Interviewer: A tyrosine sits on a helix beside a patch of leucines in our target, a response regulator transcription factor from Ferruginibacter. The binder is a nanobody, numbered sequentially along its chain.

Target: MYNILIVEDEVELSHLYVRLFSLCRYRIKVVSAGKDIHAVITDYQPDVILLDIYLRGEDGRDICKEIKQIHQNIPIILVSTANQLKQMADACGADDYIEKPFDIYNIMNKVARWGKGCEKLKLDSAK

Starting nanobody: QVQLVESGGGLVQAGGSLRLSCAASESISSFVIFGWFRQAPGPEREFVATIFVSDGFTYYRNSVKGRFTISRDNAKNTVYLQMNNMKPEDTAVYYCAALRFPGGPSGRLYQYWGQGTQVTVSS

Designer: Every structure and outcome here is a computed expectation, and real binding may differ. Each mutant is made from, and compared with, the best design so far, the template.

Interviewer: Take binder F to Y at position 57, Y to N at 59, L to I at 99 and Y to L at 110. Harmful or helpful?

Designer: F57 covers target H15, L16 and R19, and Y59 target E12, L13 and L16. L99 grazes target L23, while Y110 meets target I104 and Y105. Very harmful, by prediction. No reliable pose emerges, so the cause is unclear.

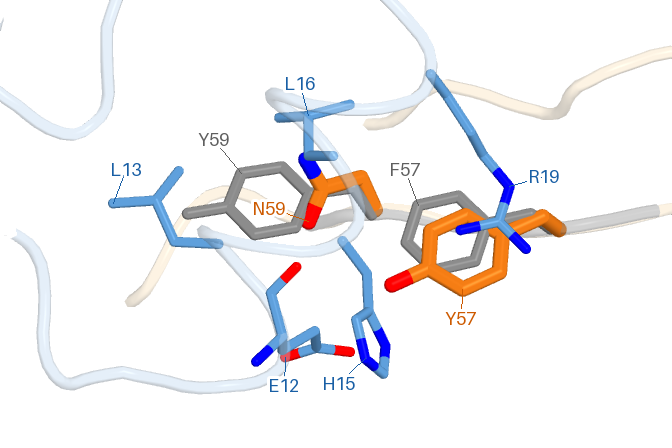
F to Y at 57 and Y to N at 59, overlaid on the template pose near target L16 and R19, with old side chains gray, new ones orange and target residues blue. Only one of the repeated predictions is pictured each time, with dashes for its possible hydrogen bonds; the discussion ignores those that don't recur across predictions.

Interviewer: Would L to F at position 109 bind better or worse?

Designer: L109, in CDR3, lies against target I104 and Y105. Predicted binding is better, making this the template. The ring keeps both contacts and reaches target M108, probably filling the hydrophobic surface more fully. Binder T50 gains target I104, while binder K65 loses its salt bridge to target E10.

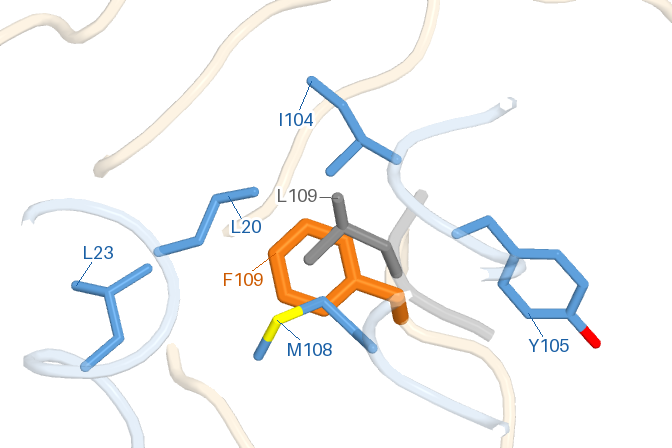
L to F at 109, beside target I104, Y105 and M108.

Interviewer: Does I to L at position 33, with Y to W at 59, make it stick better?

Designer: I33, in CDR1, grazes target L20 and L23; Y59, in CDR2, covers target E12, L13 and L16. No, predicted binding stays about level, and the template stands. L33 grazes target L23 and I104, and W59 keeps the same partners, suggesting another large aromatic can serve.

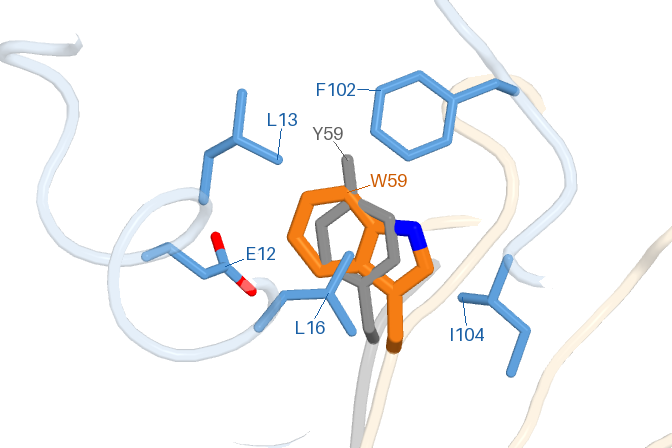
Y to W at 59, beside target E12, L13 and L16.

Interviewer: Categorise P to D at position 102 with Q to R at 111: affinity-enhancing, reducing or neutral?

Designer: In CDR3, P102 touches target L23 and C118, while Q111 has no stable partner. Affinity-enhancing, as modelled, and both carry forward. R111 forms a salt bridge with target D103, lies against target Y105 and L123, and makes a backbone hydrogen bond with target D124. D102 makes no lasting contact, so arginine seems the likelier contributor, although the pose also shifts, moving binder F109 off target Y105 and onto L23 and L121.

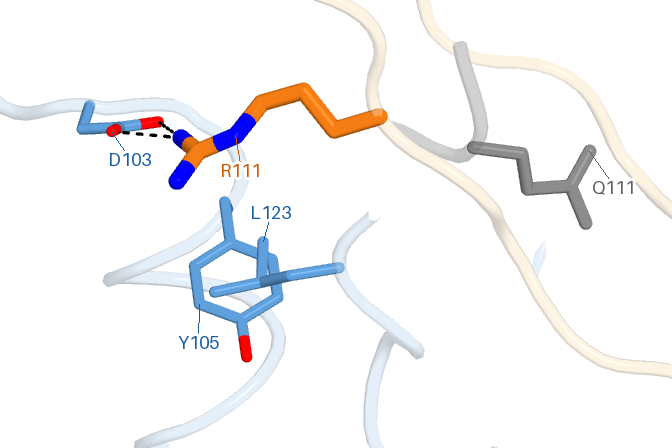
Q to R at 111, beside target D103, Y105 and L123.

Interviewer: True or false: binding weakens with V to F at position 32, R to G at 100, F to R at 101 and P to N at 105.

Designer: Only V32 has a steady partner, target L23. False: predicted binding strengthens, and this becomes the template. F32 keeps that partner and the other three stay unengaged. Binder F37 gains target Y105, while R111 loses its backbone bond. The contacts single out no mutation as responsible.

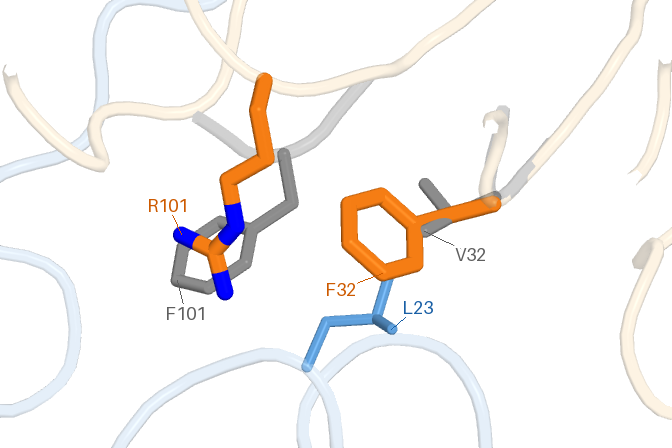
V to F at 32 and F to R at 101, with target L23.

Interviewer: Is F to W at position 52, with Y to R at 110, harmful or helpful?

Designer: F52, in CDR2, covers target L16, R19 and L20; Y110 now rests on target K122. Harmful in the prediction, so neither is kept. W52 retains its partners, but R110 only skims target K122, D124, S125 and K127, perhaps disfavored by the lysines' positive charge.

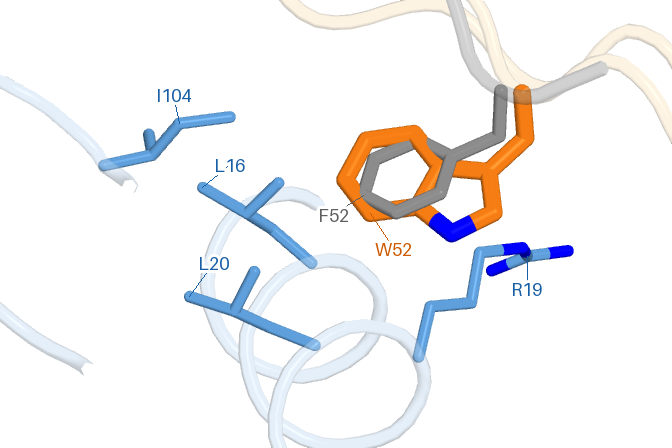
F to W at 52, beside target L16, R19 and L20.

Interviewer: Better or worse with F to L at position 52 and F to S at 57?

Designer: Together these rings cover target H15, L16, R19 and L20. Predicted binding is far worse, with no dependable pose. Smaller side chains plausibly leave that helix poorly covered.

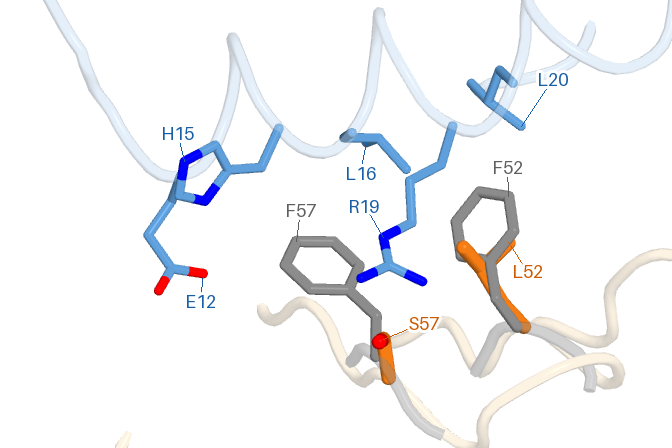
F to L at 52 and F to S at 57, with target H15, L16, R19 and L20.

Interviewer: Does F to L at position 109, with R to Q at 111, improve binding?

Designer: F109 contacts target L23 and L121, with a backbone bond to target K122. R111 now pairs with target D103 and D124. No, predicted binding falls sharply. The pose shifts, L109 meets target L20 and I104, and Q111 disengages. Losing the salt bridges probably contributes.

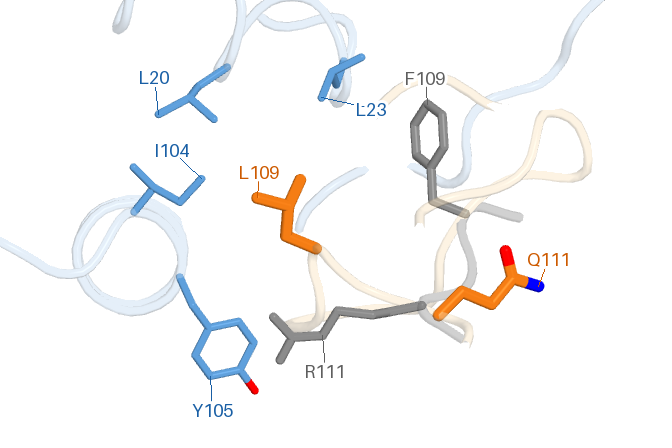
F to L at 109 and R to Q at 111, with the old binder overlaid on the new pose near target L20 and I104.

Interviewer: How would you categorise D to W at position 55 with Y to W at 110?

Designer: D55, in CDR2, forms a salt bridge with target R19; Y110 touches target K122. Strongly affinity-reducing, by prediction, with no trustworthy pose. Tryptophan cannot replace the charge pair, though either mutation could be responsible.

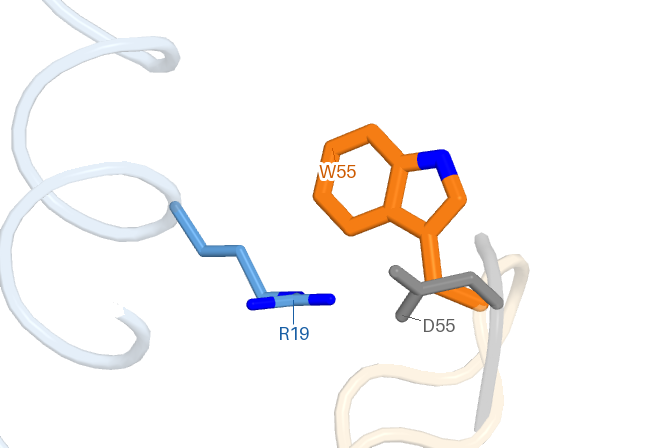
D to W at 55, overlaid on the template pose beside target R19.

Interviewer: True or false: F to Y at positions 34 and 52, Y to N at 59 and Y to H at 112 weaken binding.

Designer: F34 grazes target Y105, F52 and Y59 share target L16, and Y112 has no steady partner. True, predicted binding is far weaker. The pose is unresolved, so lost aromatic packing at 59 is only a possible cause.

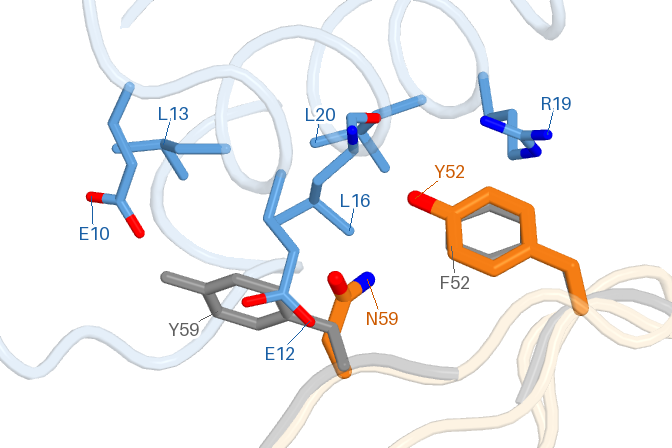
F to Y at 52 and Y to N at 59, overlaid on the template pose near target L13, L16 and L20.

Interviewer: Harmful or helpful: F to S at position 57, Y to H at 59, R to D at 108 and Y to K at 110?

Designer: F57 and Y59 line the helix around target L16; R108 and Y110 touch target K122. The computed effect is very harmful, and no convincing pose forms. Smaller polar replacements may suit that leucine-rich helix poorly.

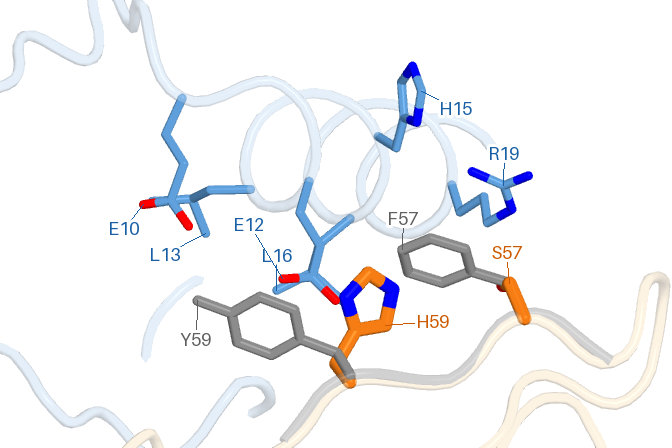
F to S at 57 and Y to H at 59, overlaid on the template pose near target E12, H15 and L16.

Interviewer: Would F to W at position 34, with R to G at 111, bind better or worse?

Designer: F34 skims target Y105; R111 bridges target D103 and D124. Far worse, as predicted. W34 has no stable contact, and G111 makes only a backbone bond to target K122. The missing arginine side chain is the likelier cause.

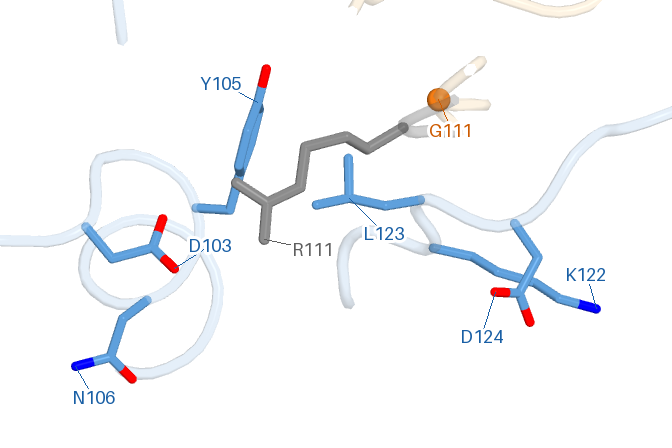
R to G at 111, with target D103, Y105, K122 and D124.

Interviewer: Does it stick better with F to Y at position 109 and R to K at 111?

Designer: F109 meets target L23, L121 and K122; R111 engages target D103, Y105, L123 and D124. No, predicted binding is worse. Y109 keeps its contacts and adds a hydrogen bond to target L23's backbone, but K111 retains only target D103 and Y105. Lysine may lack the breadth to span both aspartates.

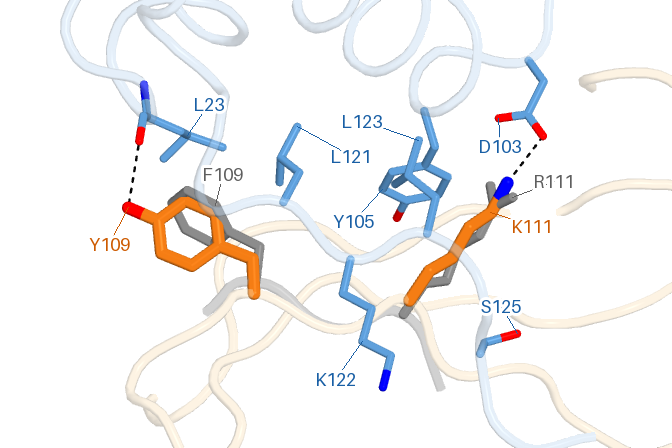
F to Y at 109 and R to K at 111, with target L23, D103 and Y105.

Interviewer: Which category fits L to W at position 99?

Designer: L99, in CDR3, rests against target Y105. Strongly affinity-reducing in the prediction. W99 meets target I104 and L123 instead, while binder F37, T50 and F109 lose target Y105, I104 and L23, respectively. The bulky ring seems to displace neighboring contacts.

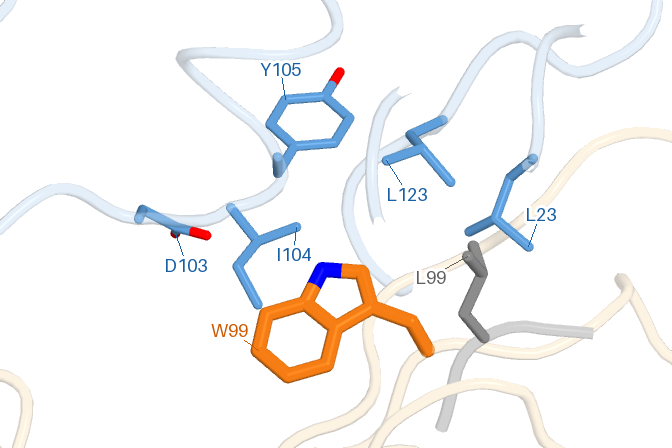
L to W at 99, with target I104, Y105 and L123.

Interviewer: True or false: F to Y at position 57 with F to V at 109 makes a weaker binder.

Designer: F57 covers target H15, L16 and R19; F109 engages target L23, L121 and K122. True, far weaker as modelled. Y57 keeps its partners and hydrogen-bonds to target E12's backbone. V109 reaches only target L121, suggesting valine is too short.

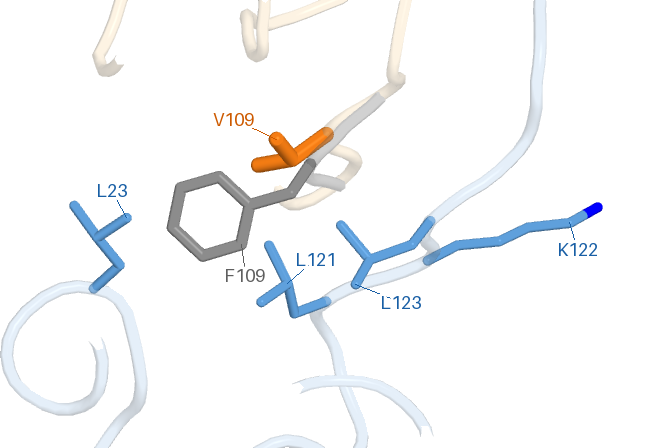
F to V at 109, with target L23, L121 and K122.

Interviewer: Consider I to F at position 33, L to R at 99, F to L at 109 and R to Y at 111. Harmful or helpful?

Designer: I33 now touches target L23, I104 and Y105. L99 and R111 share that tyrosine, and F109 contacts target L23 and L121. Predicted to be very harmful. F33 meets target L20 and L23, R99 merely grazes the target, L109 loses the backbone bond, and Y111 keeps only target Y105. Lost packing and salt bridges probably combine.

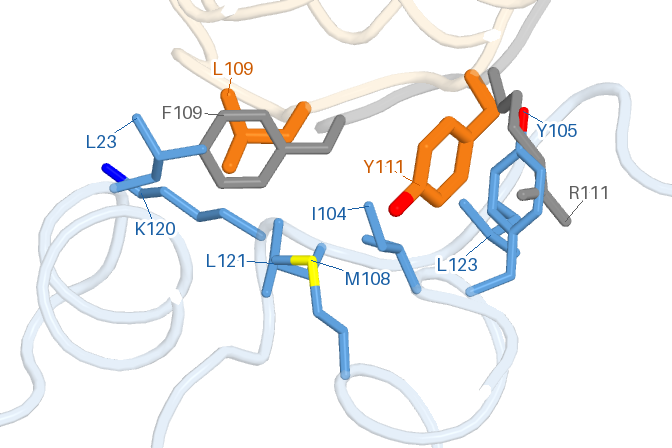
F to L at 109 and R to Y at 111, with target L23, Y105 and L121.

Interviewer: Better or worse with S to R at position 54?

Designer: S54, in CDR2, has no lasting target contact. Neither: predicted binding is about the same, so the template stays. R54 also finds no partner, which probably explains it.

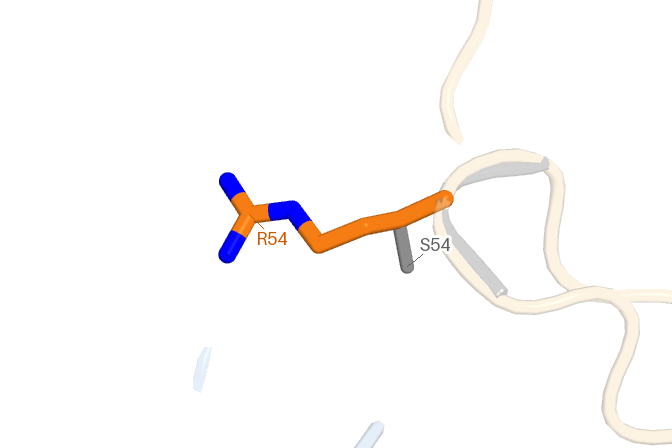
S to R at 54, with no target residue close enough to draw.

Interviewer: Which design comes out best overall?

Designer: The fifth mutant, carrying F32, G100, R101, D102, N105, F109 and R111. It is predicted to bind far better than the start, with moderate confidence in its interface.

Final nanobody: QVQLVESGGGLVQAGGSLRLSCAASESISSFFIFGWFRQAPGPEREFVATIFVSDGFTYYRNSVKGRFTISRDNAKNTVYLQMNNMKPEDTAVYYCAALGRDGGNSGRFYRYWGQGTQVTVSS

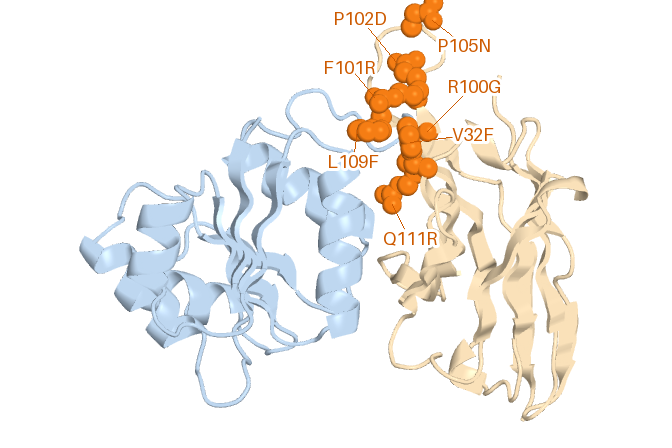
The final complex, with the target pale blue, the binder pale orange and side chains changed from the start as orange spheres.

Interviewer: What does this target want from a binder?

Designer: The predictions favor aromatics at binder positions 52, 57 and 59 along the helix bearing target L16, with binder D55 facing target R19. In CDR3, they favor phenylalanine at 109 against target L23 and L121, arginine at 111 spanning target D103 and D124, and leucine at 99 beside target Y105. They argue against tryptophan at 99 and, less directly because those mutations come in groups, against shrinking the aromatics or replacing R111.